A helical minibinder on a DUF5666 domain

The starting design was a 76-residue minibinder, three helices and a short strand, set against the strands and one loop of a DUF5666 domain-containing protein from Desulfuromonadia.

Target sequence: MASKAIDRKFLEGLVFKGATVETVTDEDSGREVARSKPFSRPLEQNDVLDWVDNGDTVTLVTADGKKYTVAKKAEKAKE

Starting binder sequence: MDIVEKLEENLKIKAELAKFLLKNEDDKEINKKFDEFNEKVDEFLDGGEVELEVAKEIQEILENILEEILKELDND

Co-folded model of the target and the binder:
Amino acid sequence: MASKAIDRKFLEGLVFKGATVETVTDEDSGREVARSKPFSRPLEQNDVLDWVDNGDTVTLVTADGKKYTVAKKAEKAKE
Amino acid sequence: MDIVEKLEENLKIKAELAKFLLKNEDDKEINKKFDEFNEKVDEFLDGGEVELEVAKEIQEILENILEEILKELDND
Repeated sequence: MASKAIDRKFLEGLVFKGATVETVTDEDSGREVARSKPFSRPLEQNDVLDWVDNGDTVTLVTADGKKYTVAKKAEKAKE
Repeated sequence: MDIVEKLEENLKIKAELAKFLLKNEDDKEINKKFDEFNEKVDEFLDGGEVELEVAKEIQEILENILEEILKELDND
């Protein structure tokens, strides 16, 4: 395999934040408003669009458009 | 495409820009503009209601930021 899925340990504590948008019509006035409805859930491995190994850190980007740089110190190899 | 669909699509655009910029982090100006795009998208998508005319103004601002990013990406 030329590329690997990111280790799930780098995703711990990260959150996927998305939203839906809808049009709501005020029945009394007939005016229309755009309403956003945010939602969140734990970030999953499939939400990682790409990542790079920087040596001491990992940088990843997610499907909700965020970029994270995560340190490897807690999992560093003692090899 | 109606304004609601355009506003939702900005999440996909944000994600595609983030993926592209991961491989092209050399230009601090582009990254700054991307951060501006992100913040503006999140301002609305973190919840709220706006009149449709305001929603259109938000989308116009987002499209202008995106154009600036794309122009910067065309520079050699």

The binder's first helix ran across the target. Near its beginning, V4, L7 and E8 gathered around target V21, with E8 also hydrogen-bonding to that residue's backbone. Midway, K14, A15 and A18 met the target's A63–G65 turn. At the far end, L22 lay against target D50, W51, V52, T59 and V61, and K23 formed a salt bridge with target D50.

From the second helix, F44 rested on target V21, A34 and S36, L45 touched target A19, and D42 paired with target K66. Binder G48, V50 and L52 then ran alongside a target strand, making backbone hydrogen bonds to its S36, A34 and E32, while binder E49 and E51 formed salt bridges with target R35 and R31.

All structures and binding outcomes described here were computed, and none was measured. Each mutant of the binder was built on, and compared with, the best design up to that point, called the baseline.

The first mutant, A18Q with K23R and V50A, was predicted to weaken binding. Q18 exchanged target G65 for K67. R23 kept the salt bridge to target D50 while reaching V52 and the backbone of W51, and A50 kept its backbone bond. At the other end of the first helix, however, E8 lost its hold on target T20 and V21. That loss may have outweighed the gains, but it could not be traced to one mutation.

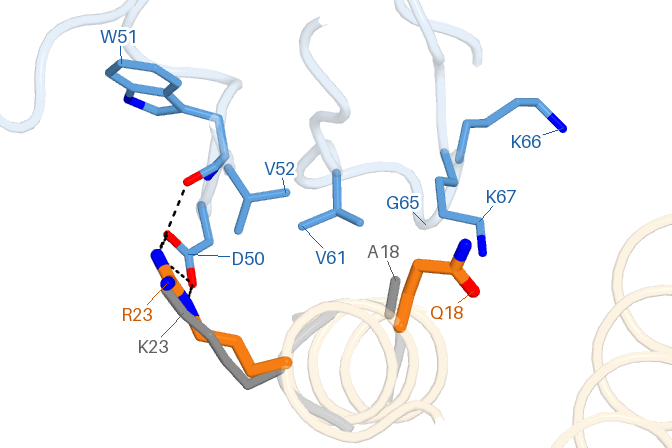
A18Q and K23R beside target D50, W51, V52, V61 and K67, with old side chains gray, new ones orange and target residues blue. Dashes in these pictures mark polar contacts in a single prediction; the text follows the consensus of the predictions, so the two can differ.

A15P left predicted binding essentially unchanged. Alanine had touched target A63, whereas proline only grazed L49, and binder I13 took up contact with both, including a backbone bond to A63. Binder L7, L11 and K14 each lost a contact. Proline lacks the amide hydrogen a helix needs, and it probably rearranged this one, trading contacts evenly. The mutation was not kept.

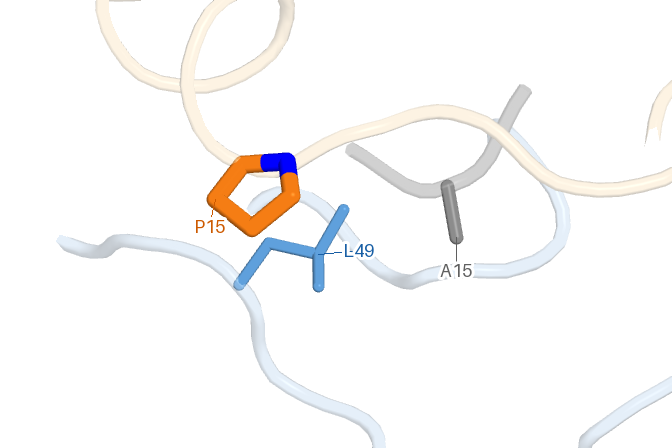
A15P near target L49, with the old binder laid onto the new pose.

With E51P alone, predicted binding was again about the same, and the baseline stood. The salt bridge to target R31 disappeared, and proline only brushed R31, E32 and V33. The ion pair apparently contributed little, as is common where water competes for the charges.

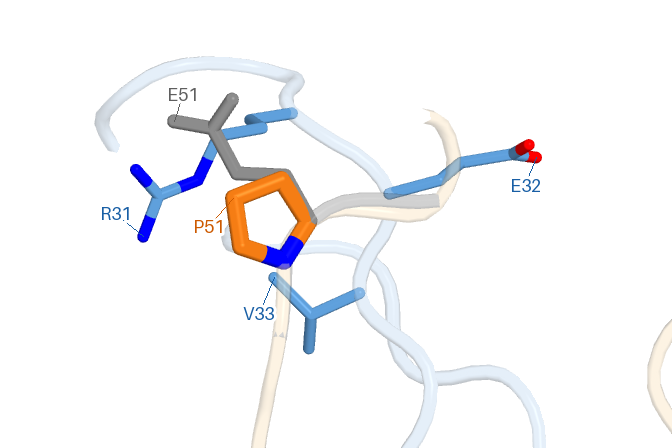
E51P next to target R31, E32 and V33.

E8Q, L11M and V50A together were predicted to impair binding. Q8 scarcely reached target V21 and lacked the glutamate's hydrogen bond, while M11 gave up target G18 and found no stable partner. Binder L7 and A15 also lost contacts, suggesting that the first helix had loosened, although the responsible mutation was unclear. The set was dropped.

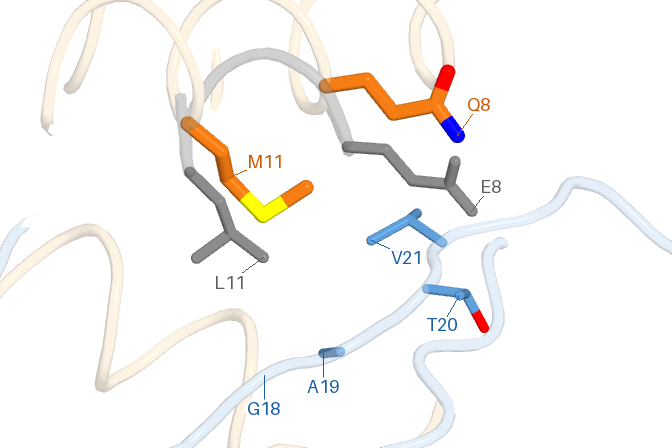
L11M and E8Q near target G18, A19, T20 and V21.

When K14V, F44L and L45S were combined, predicted binding was much weaker, and the mutant could not be placed reliably on the target. K14 had bonded to the backbone of target D64, F44 had covered V21, A34 and S36, and L45 had touched A19. Removing a hydrogen-bond donor and shrinking two adjacent hydrophobic side chains plausibly took away too much at once.

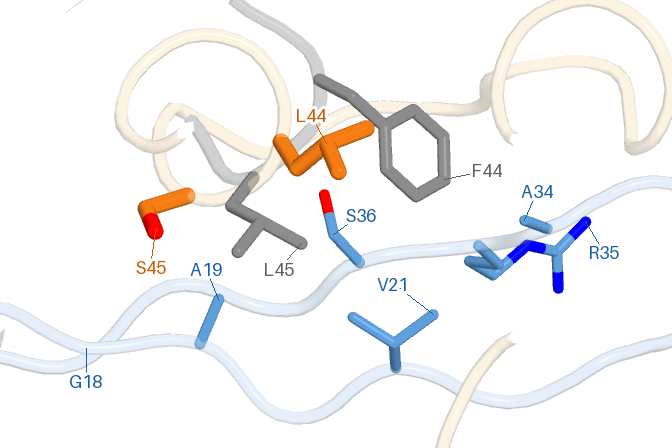
F44L and L45S with target A19, V21, A34 and S36.

The combination of L11V, F44W and V50Y was predicted to weaken binding and was discarded. Tryptophan, though larger than phenylalanine, retained only target V21, losing A34 and S36. V11 left target G18 and barely met A63, while Y50 merely preserved the backbone bond. A poor fit of the larger ring was one possible cause among the three changes.

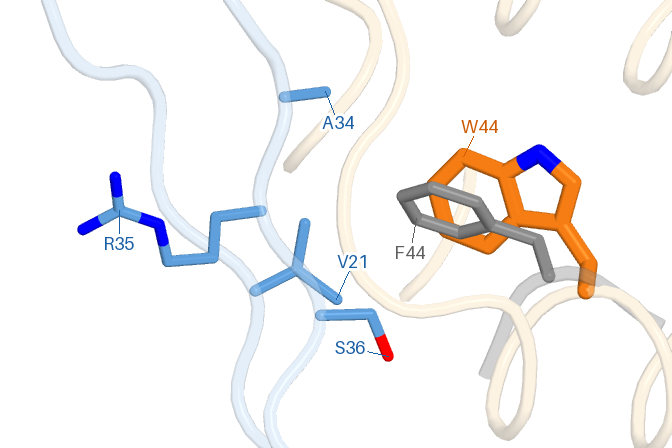
F44W beside target V21, A34 and S36.

For A18L with K23V and L45F, predicted binding was also reduced. L18 added contact with target K66 and F45 with target V21, but the short, uncharged V23 lost the salt bridge to target D50, and binder D42 parted from K66. The added hydrophobic contact seemingly did not make up for the lost ion pairs, and the starting design remained the baseline.

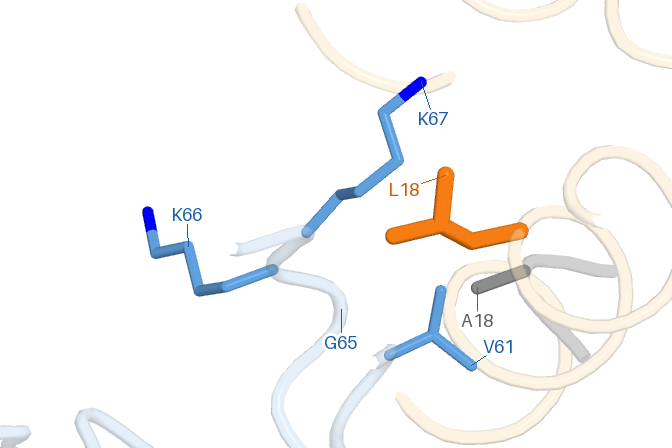
A18L among target V61, G65, K66 and K67.

A18Q and K23R, this time with N31H, were predicted to strengthen binding. Q18 lay against target V61 and K67, and R23 again supplemented its D50 salt bridge with contacts to W51 and V52. Arginine's broad guanidinium group can serve a carboxylate and a backbone carbonyl together. H31 made no lasting contact, and the bridge from binder D42 to target K66 was lost. Unlike in the first mutant, E8 stayed in place, which may explain the difference. All three mutations entered the baseline.

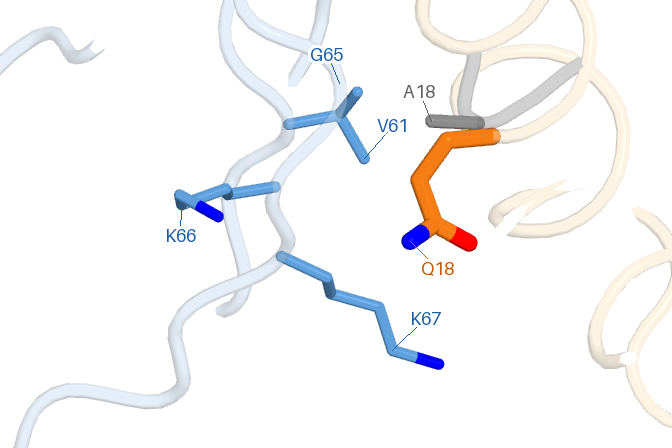
A18Q with target V61, G65, K66 and K67.

Adding E36I, F37M and E51P was predicted to impair binding severely. Binder positions 36 and 37 had no steady contact with the target before or after, and P51 lost the bridge to target R31. Farther away, E8 let go of target T20 and V21. Since E51P alone had been tolerated earlier, the changes in the second helix may have disturbed the binder's own packing. None was retained.

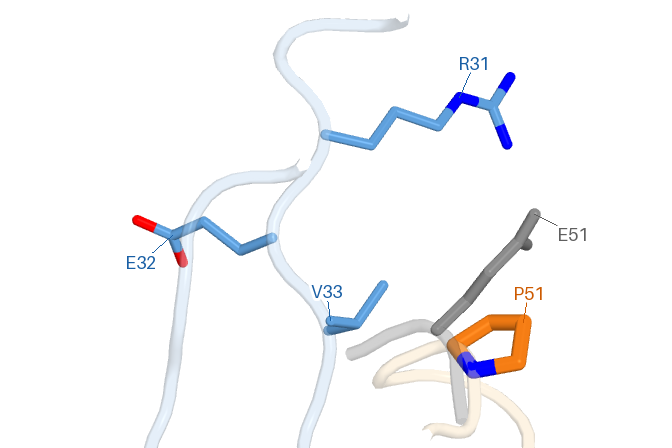
E51P alongside target R31, E32 and V33.

L11M, E51P and D76N made no appreciable difference to predicted binding. Binder L11 now rested on target D64, and methionine kept that contact while adding G18. P51 lay against target R31 in place of the salt bridge, and N76 stayed clear of the interface. These modest exchanges left the baseline as it was.

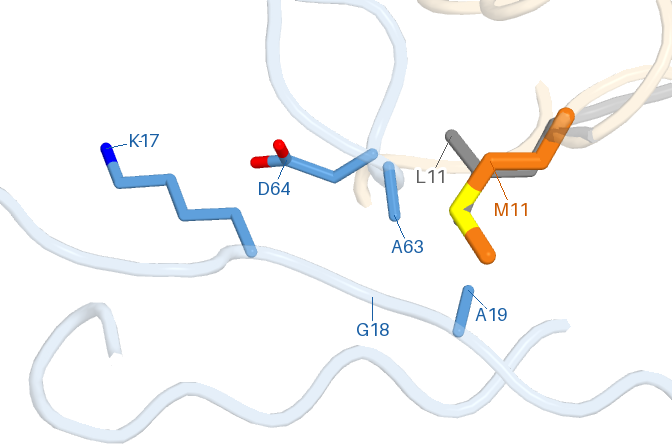
L11M between target G18 and D64.

With E39K, V50A and E51P, predicted binding was improved, and this mutant became the baseline. A50 kept the bond to target A34, which needs only the main chain, P51 sat against target R31, and binder L45 gained a backbone hydrogen bond to target S36. K39 made no steady contact. Proline may have stiffened the paired segment, or the charge reversal may have acted indirectly, but no single mutation could be credited.

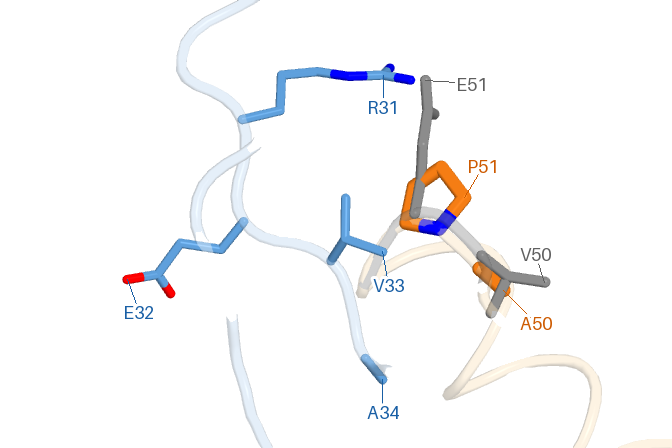
E51P and V50A along target R31, E32, V33 and A34.

The single mutation I30A was predicted to strengthen binding and was carried forward. Neither residue had a steady contact with the target, and no contacts changed elsewhere, so the interface offered no explanation. Alanine favors a helix more than isoleucine does, which might have helped the second helix.

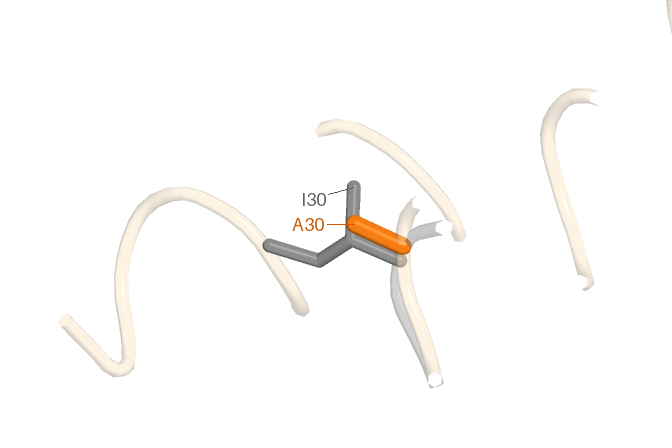
I30A, with no target residue close enough to be drawn.

F34R, in the same helix, was predicted to weaken binding and was not adopted. This position also lay off the interface, yet binder L22 lost contact with target W51, and R23 with target V52. Exchanging an aromatic ring for a charge may have unsettled the packing that supported the end of the first helix.

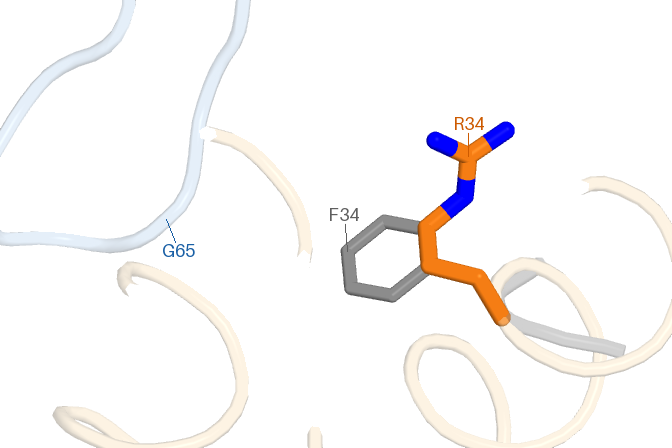
F34R, shown with target G65.

After K56N, predicted binding was far weaker, and the baseline was kept. Position 56, in the third helix, had no stable target partner as either residue, but E8 again lost its contacts with target T20 and V21. Asparagine is a poor helix former and might have altered how the helices sat together, though the contacts did not reveal the link.

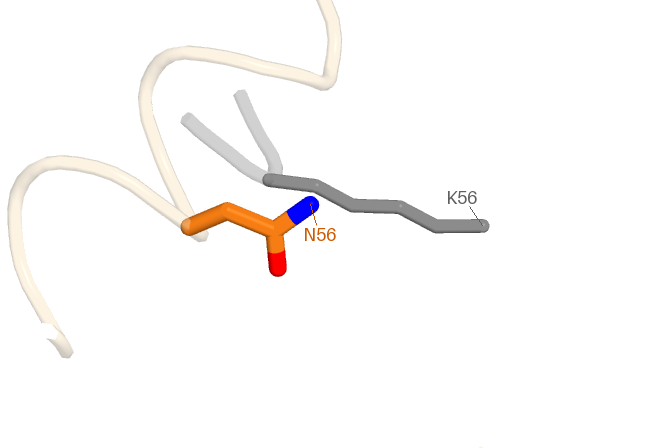
K56N, with the old binder laid onto the new pose and no target residue near enough to be drawn.

The mutant carrying L7F, E8Q and D74A was predicted to impair binding greatly. F7 still touched target V21, but Q8 only skimmed that strand, and A74 was away from the interface. Hydrogen bonds from binder K14 to target D64 and from binder L45 to target S36 also vanished. The bulkier F7 may have shifted the helix, although it was never tested alone. The set was rejected.

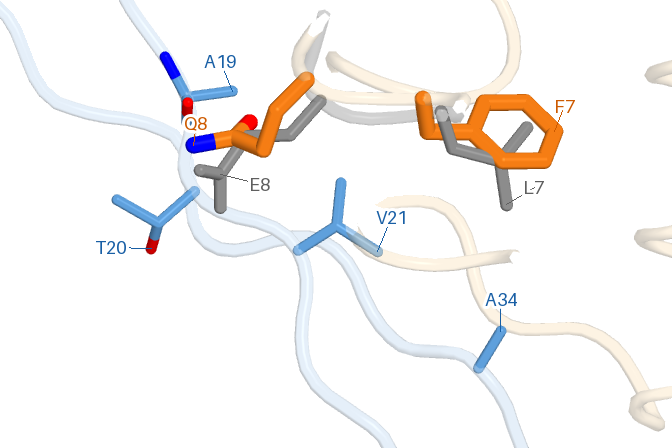
E8Q and L7F near target A19, T20, V21 and A34.

E16Y, K19N and F34S sharply reduced predicted binding and were likewise dropped. Y16 lost the glutamate's faint contact with target L49, and the shorter N19 kept L49 but no longer reached D50. Binder Q18 lost target G65 and K67, and R23 lost target V52. As with F34R, removal of the phenylalanine coincided with loosening at this end of the first helix, consistent with a supporting role for F34.

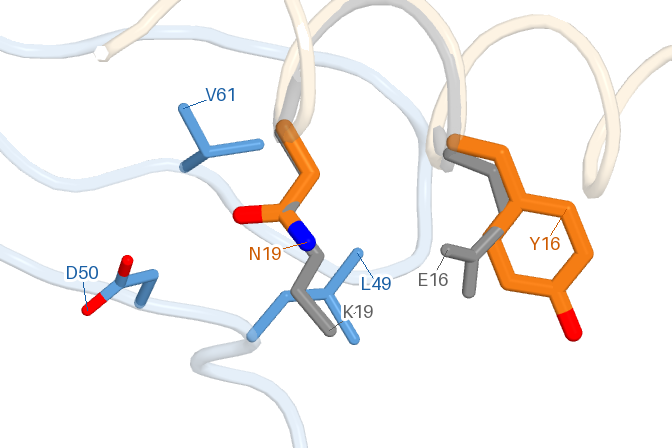
K19N and E16Y by target L49, D50 and V61.

For K32R, predicted binding was unchanged, and lysine was retained. The mutation preserved the positive charge at a binder position with no steady target contact, and the interface stayed as it was.

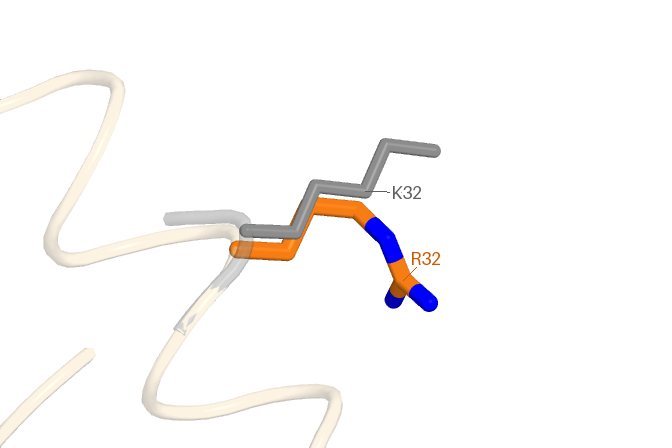
K32R, with no target residue within drawing range.

E8Q on its own had little effect on predicted binding and was not kept. Glutamine lay against target T20 and V21 and hydrogen-bonded to the V21 backbone, just as glutamate had. The negative charge therefore appeared dispensable, and the earlier setbacks involving E8Q probably depended on the accompanying mutations.

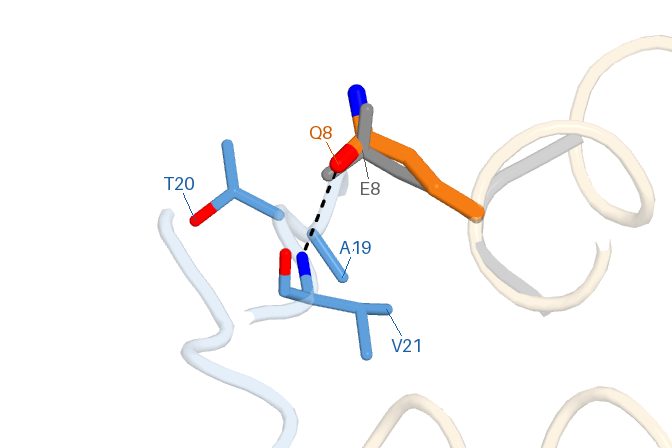
E8Q against target A19, T20 and V21.

The best design carried A18Q, K23R, I30A, N31H, E39K, V50A and E51P. Its predicted binding was much stronger than that of the starting design, and its interface was modelled with confidence. In it, Q18 also bonded to the backbone of target G65, and binder E53 supplied a salt bridge to target R31.

Final binder sequence: MDIVEKLEENLKIKAELQKFLLRNEDDKEAHKKFDEFNKKVDEFLDGGEAPLEVAKEIQEILENILEEILKELDND

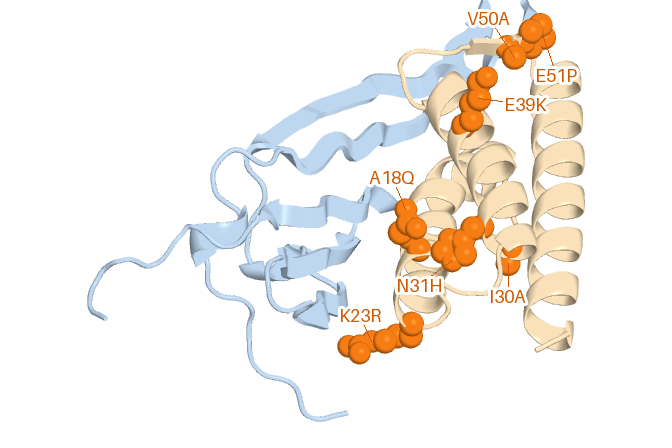
The final complex, with the target pale blue, the binder pale orange and the side chains that differ from the start as orange spheres.

For this target, the predictions favored a first helix secured at both ends. At one end, target V21 suited aliphatic neighbors at binder positions 4 and 7 and a glutamate or glutamine at 8 able to bond to its backbone. Every mutant that lost this bond had weaker predicted binding. At the other end, the preferred arrangement was leucine at 22 on the patch around target V52 and V61, flanked by long polar side chains: glutamine at 18, lysine at 19 and arginine at 23, the last paired with target D50. Between them, K14 reached the backbone of target D64.

The predictions also favored phenylalanine at binder position 44 over target V21 and A34, leucine at 45, and backbone pairing from G48 to L52 along the target strand. Alanine at 50 and proline at 51 were compatible with that pairing, and the salt bridges from binder D42 and E51 were expendable. The changes to avoid, though mostly tested in combination, were shrinking residues 44 and 45, enlarging 7 or 44, and shortening the basic side chains at 14, 19 and 23. Away from the interface, the predictions favored alanine at 30 and leaving F34 and K56 intact, probably because the binder's own helices held the contact residues in position.